# Side-chain replacements in a minibinder against Helicobacter ribonuclease P protein

The target is the protein component of Helicobacter ribonuclease P, or possibly one domain of it.

Target sequence: MQALKVDSLKNTQEFNLVYKNARRFSTPYFLLYLCKIDTLTQKLKTPNKKPLRQLNAILSRGAQAYLGLSVARKVGNAPKRNRYKRQMRAIFRDEVFRDYIAVFVPKAEMAQLEFSAFRALCLKALN

Starting binder sequence: NSELDFDFEFNEEEEALLAEFVQRVKETGSAKKTYLEMAENASEEQRELLLFFFNPLEALLEAEQ

Predicted complex (target, then binder):
């Protein structure tokens, strides 16, 4: 099974599109805003066309999934923050996240969370 | 002296707004209260930036309870 092509969210407008419209999955260790792109597209079919144009601009980049990483400096030192970013990117390349858009927000408690447990929680957000 | 670690850069005005937001969160102890107060008289563009700053900082404060 091949890893997904995952692209990043590029600016504040792209992050906010997810924050305003995606399901929020909350754990003691992190937040994950997660939405299937088809569901988001249908939600944004309203008289105000601006949000749908913003989504289409993202989708024009041609990736199979899209991920924003929203990391406060107080979450950990630079090596820890980079590790959380790498772990989340690795998790989100799984085929199960195909056609999803997400924003990951780690909490300080991420330091207590091992990778296998982190992955399991992310998979749980799909249900 | 940014409090956030993103793969894109902010201009001077955006960095100034972030710095003000972070300082006022320290003073109030509440990211939500600070967001609501600053957003009250902010432009639409500034409100979008404040929402963007608010989410990671609120998550951090809530987790510490």

All structures and binding effects described here are computed, not measured.

## Trial 1: E64L

The binder's Glu64, in helix 3, has no stable contact with the target. Replacing it with leucine is predicted to boost binding, and this design becomes the template, the best so far and the basis for further trials. Leu64 forms no stable contact either, so the contacts leave the gain unexplained.

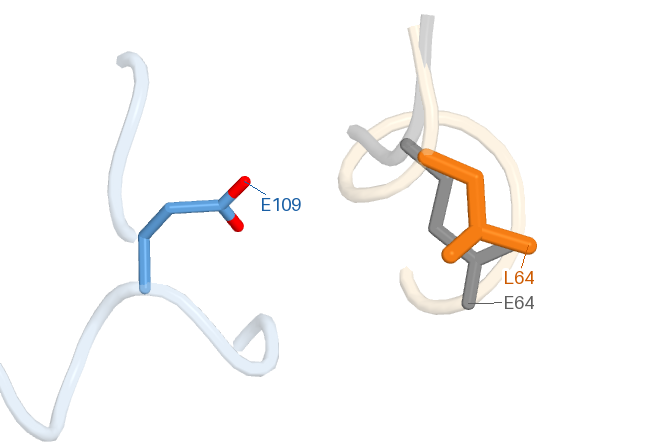
E64L near the target's Glu109, with the old side chain gray, the new one orange and target residues blue. Dashes in these pictures mark polar contacts in a single prediction; the discussion ignores those that don't recur across predictions.

## Trial 2: L57F

Binder Leu57, also in helix 3, makes no lasting target contact. With phenylalanine here, predicted affinity is higher, and the replacement is kept. The ring does not engage the target, so any benefit may lie within the binder's own fold.

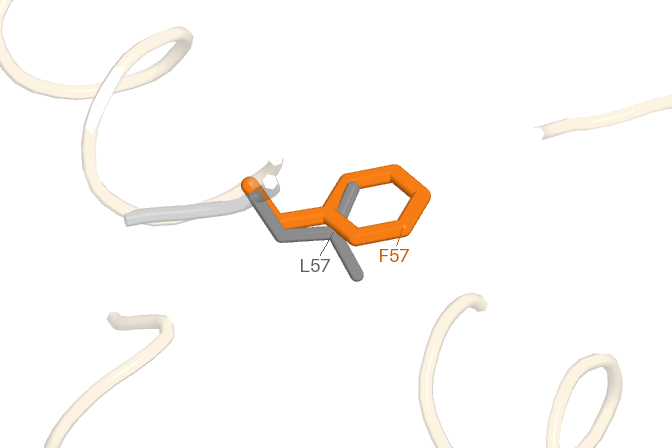
L57F, with no target residue close enough to draw.

## Trial 3: S2V, E48M and F52L

Binder Ser2, in the opening loop, hydrogen-bonds through the backbone to target Arg73. In helix 3, Glu48 hydrogen-bonds to target Asn16 and forms a salt bridge with Lys20, while Phe52 rests against Thr12 and Phe15. The triple variant is far less likely to bind, by the model, and is discarded. No reliable bound arrangement emerges. Losing the carboxylate or the ring could matter, but no single replacement can be blamed.

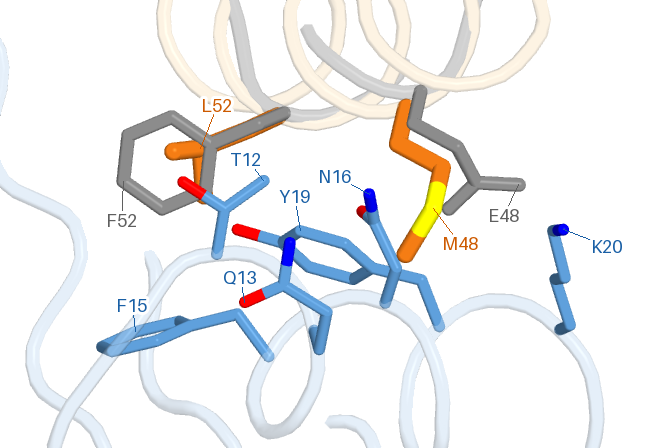
F52L and E48M beside target Thr12, Phe15, Asn16 and Lys20.

## Trial 4: E3D

The binder's loop residue Glu3 shares a backbone hydrogen bond with target Arg73. Shortening it to aspartate is computed to be unfavorable, so the template stands. The bond survives, and target Lys107 now touches binder Ala63 instead of Glu62. The shorter acid may reach Arg73's positive charge less easily, though the contacts do not establish this.

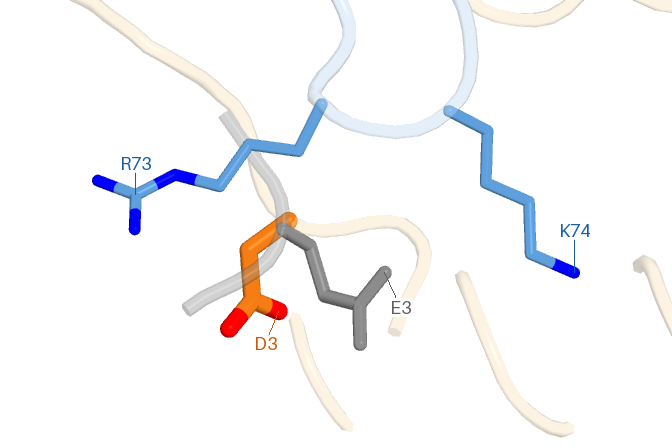
E3D beside target Arg73 and Lys74.

## Trial 5: F10P

Binder Phe10, further along the loop, lies against target Thr12. Proline is predicted to diminish binding sharply and is rejected. Position 10 loses its contact, although binder Leu49 now meets Thr12. Proline restricts the backbone and lacks an amide hydrogen, which may distort the loop.

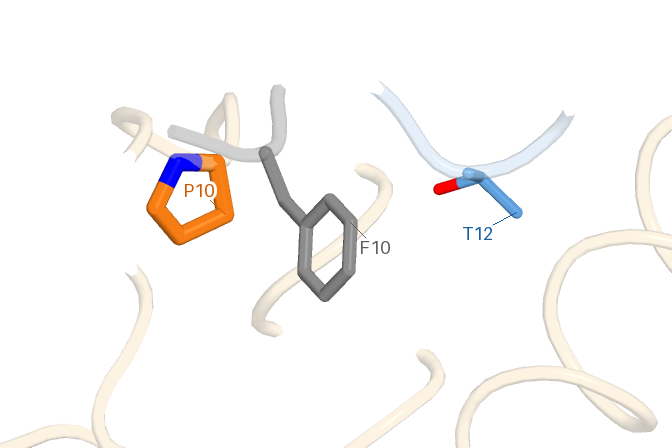
F10P beside target Thr12.

## Trial 6: N55Y

In binder helix 3, Asn55 touches target Tyr19 and hydrogen-bonds to Tyr33. The tyrosine variant is more likely to bind, by the model, and becomes the template. Tyr55 lies against both target tyrosines, and binder Glu48 settles against Asn16. A broad ring probably covers this aromatic patch well enough to outweigh the lost hydrogen bond.

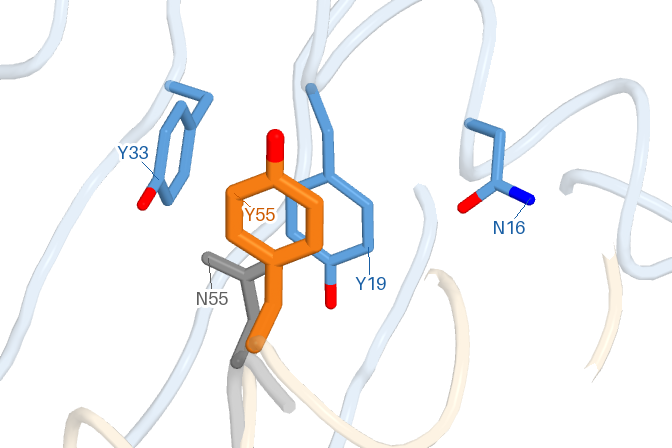
N55Y among target Asn16, Tyr19 and Tyr33.

## Trial 7: L4I, N11S and P56E

In the binder's loop, Leu4 touches target Ala72 and Asn11 has no stable partner. Pro56, in helix 3, only grazes target Tyr19, Ser70 and Val105. Together the replacements are predicted to boost binding, and all are carried forward.

Ile4 spans target Ser70, Val71 and Ala72, Glu56 hydrogen-bonds to Tyr19 and Ser70, and Ser11 remains unengaged. Binder Asp7 and Glu44 gain salt bridges to Arg89 and Lys50, respectively, while Tyr55 loses Tyr33. A closer loop fit, new hydrogen bonds and a helix relieved of proline could each contribute, but their effects cannot be separated.

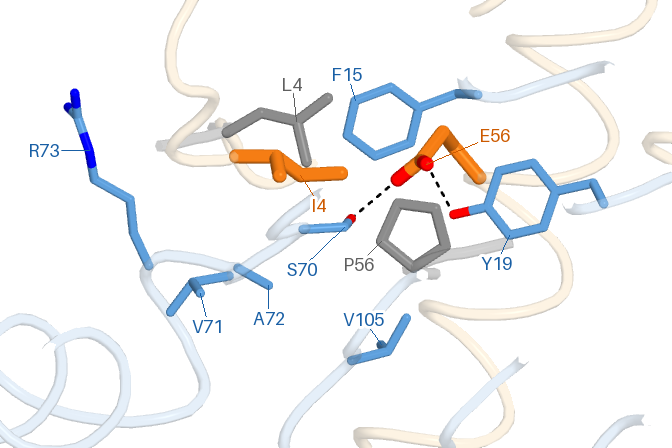
L4I and P56E with target Tyr19, Ser70, Val71, Ala72 and Val105.

## Trial 8: L17I

Leu17, in binder helix 1, has no persistent target contact. Isoleucine leaves predicted affinity essentially unchanged and is not adopted. It too stays off the target, as suits a conservative exchange outside the interface.

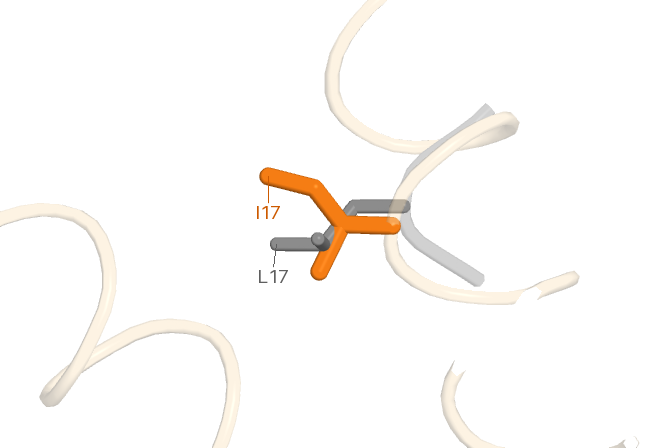
L17I, with no target residue near enough to show.

## Trial 9: F10L

The template retains Phe10 against target Thr12. Leucine is computed to be about neutral, and the template is unchanged. Leu10 only brushes Thr12, so close contact here seems dispensable. This suggests that proline's earlier penalty arises mainly from the backbone.

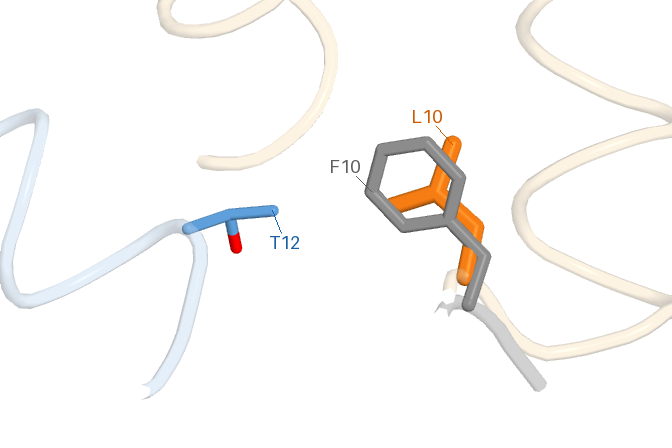
F10L next to target Thr12.

## Trial 10: L51S

Binder Leu51, in helix 3, leans on target Lys20. Predicted affinity is lower with serine, which is not retained. Ser51 hydrogen-bonds to target Asn16 but leaves Lys20, and binder Glu48 fits less closely against Asn16. Leucine probably suits both the helix and the lysine's hydrocarbon stem better.

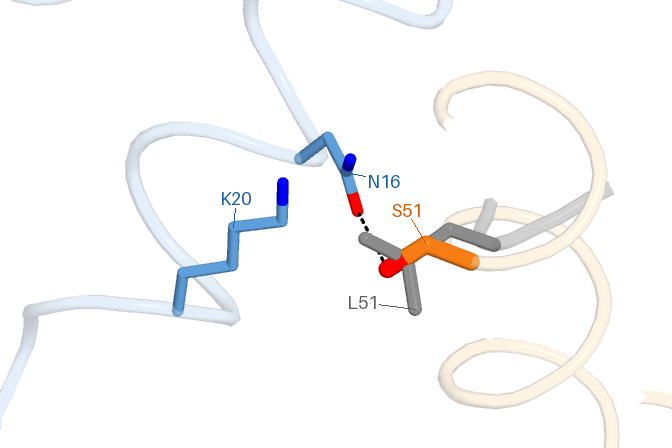
L51S with target Asn16 and Lys20.

## Trial 11: A63R

Near the end of binder helix 3, Ala63 touches target Lys107 and shares a backbone hydrogen bond with Ala108. Arginine is computed to be strongly unfavorable and is dropped. It reaches target Ala72, Val105 and Lys107 and hydrogen-bonds to the Pro106 backbone, but the Ala108 bond disappears. Binder Ala59, Glu62 and Leu64 also lose contact with Val105, Lys107 and Lys74, respectively. A bulky cation in this lysine-flanked site plausibly displaces the helix end.

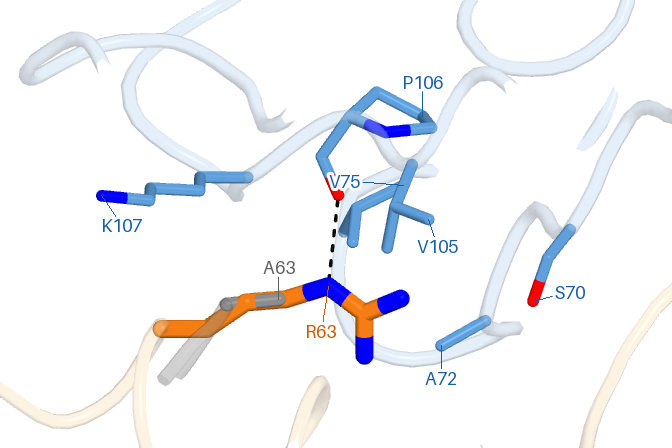
A63R among target Ala72, Val105, Pro106 and Lys107.

## Trial 12: F52E

Binder Phe52 nestles against Thr12, Phe15 and Tyr19 on a target helix. Glutamate makes the design much less likely to bind, by the model, and the template stays. The complex can no longer be placed with confidence. Burying a charge in this largely aromatic patch is probably costly, and the earlier loss involving F52L is compatible with a need for the ring.

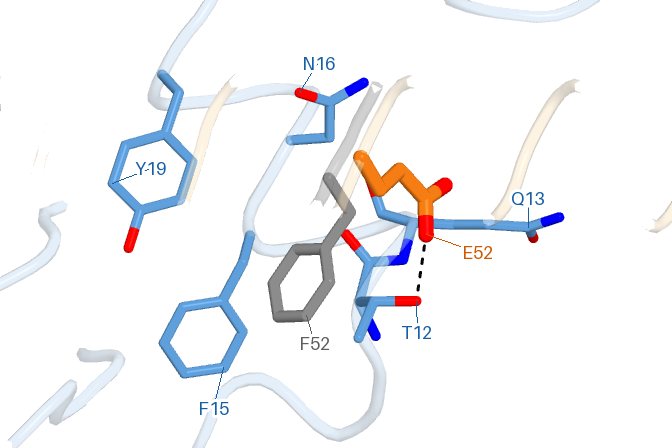
F52E facing target Thr12, Phe15 and Tyr19.

## Trial 13: L51P

Binder Leu51, still against target Lys20, now becomes proline. This is predicted to diminish binding greatly, so leucine remains. Pro51 still touches Lys20, but binder Glu48 loses its Lys20 salt bridge and a hydrogen bond to Asn16, pairing instead with target Lys50. Proline likely distorts helix 3, moving its neighbor out of position.

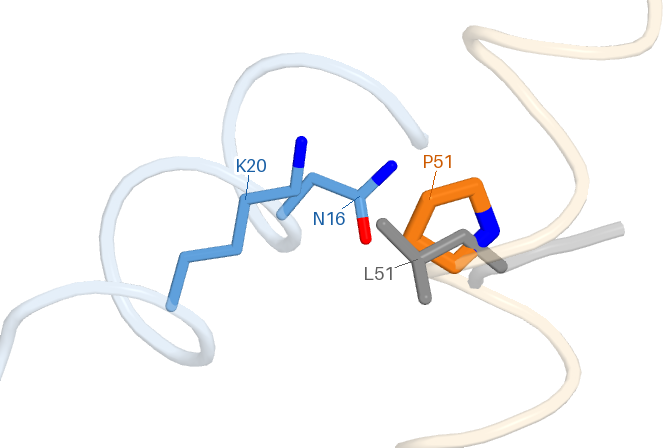
L51P beside target Asn16 and Lys20.

## Trial 14: F8H

The binder's loop residue Phe8 sits among the target's Lys10, Asn11, Thr12 and Phe15. Predicted affinity is far lower with histidine, which is set aside. His8 merely skims Thr12 and the binder shifts, separating Glu3 from the target's Arg73 backbone and Ile4 from Ser70 and Val71. The smaller, more polar ring apparently cannot anchor the loop.

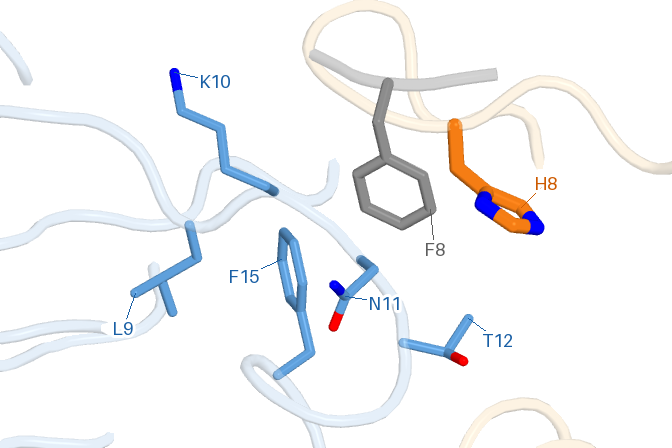
F8H among target Lys10, Asn11, Thr12 and Phe15.

## Trial 15: E48K

Binder Glu48 hydrogen-bonds to target Asn16 and pairs with Lys20. Reversing its charge is computed to be unfavorable, and glutamate is kept. Lys48 touches target Gln13 and preserves the backbone bond to Asn16, but the other hydrogen bond and the salt bridge vanish. An acid seems best suited here, consistent with the earlier loss involving E48M.

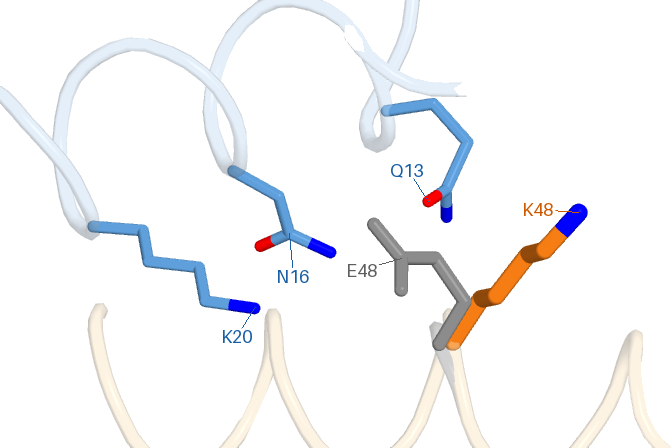
E48K with target Gln13, Asn16 and Lys20.

## Trial 16: F8E

Binder Phe8, seated against the target's Lys10, Asn11, Thr12 and Phe15, is replaced by glutamate. The variant is far less likely to bind, by the model, and is not kept. Glu8 has only glancing contact with target Lys10 and Asn11. The binder shifts again, and Glu3 and Ile4 lose the same contacts as with histidine. Both results suggest that this site needs a large hydrophobic group despite the nearby lysine.

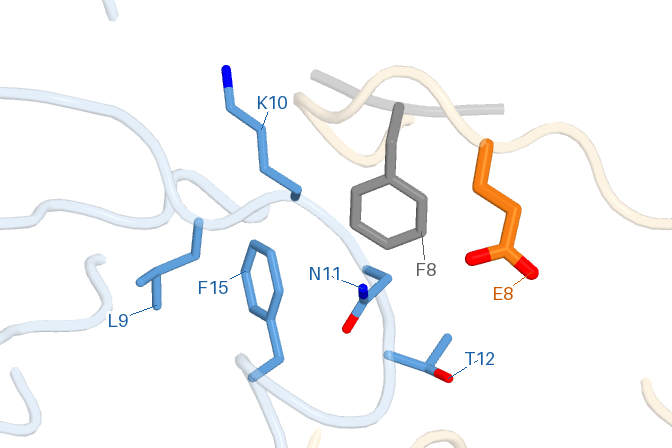
F8E near target Lys10, Asn11, Thr12 and Phe15.

## The final design and the target's preferences

The best design is the template from trial 7, carrying L4I, N11S, N55Y, P56E, L57F and E64L. Its interface is modelled with confidence, and its predicted affinity is far higher than that of the starting binder.

Final binder sequence: NSEIDFDFEFSEEEEALLAEFVQRVKETGSAKKTYLEMAENASEEQRELLLFFFYEFEALLEALQ

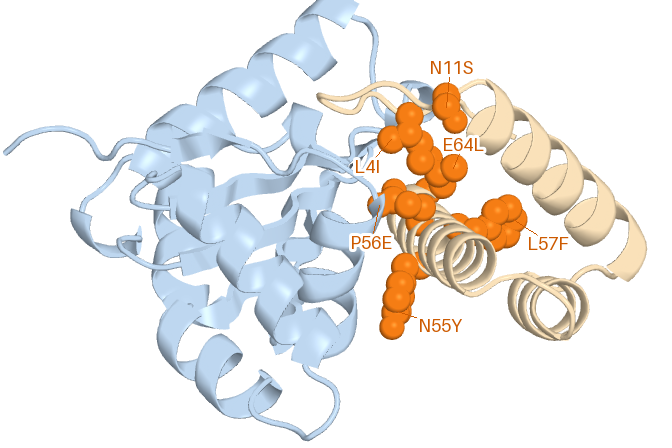
The final complex, with the target pale blue, the binder pale orange and side chains that differ from the start as orange spheres.

The predictions favor an aromatic core: binder Phe8 and Phe52 against target Thr12 and Phe15, with Tyr55 against Tyr19. They also favor leucine at binder position 51 beside target Lys20, and a small residue at 63 beside Lys107. Binder Leu64, which touches target Lys74 in the final model, and Phe57 are preferred for less clear reasons. Ile4 along the target's Ser70 to Ala72 and Glu56 bonding to Tyr19 and Ser70 are supported only as part of a group.

Around this core, the models pair binder acids with the target's basic residues: Glu3 with Arg73, and Glu48 with Lys20. The untested Asp5, Asp7, Glu44 and Glu62 follow the same pattern, meeting Arg81, Arg89, Lys50 and Arg24, respectively. Binder positions 10 and 17 tolerate the hydrophobic exchanges tried. The predictions argue against polar or charged residues at 8, an acid at 52, positive charge at 48 or 63, a shorter acid at 3, serine at 51, and proline at 10 or 51.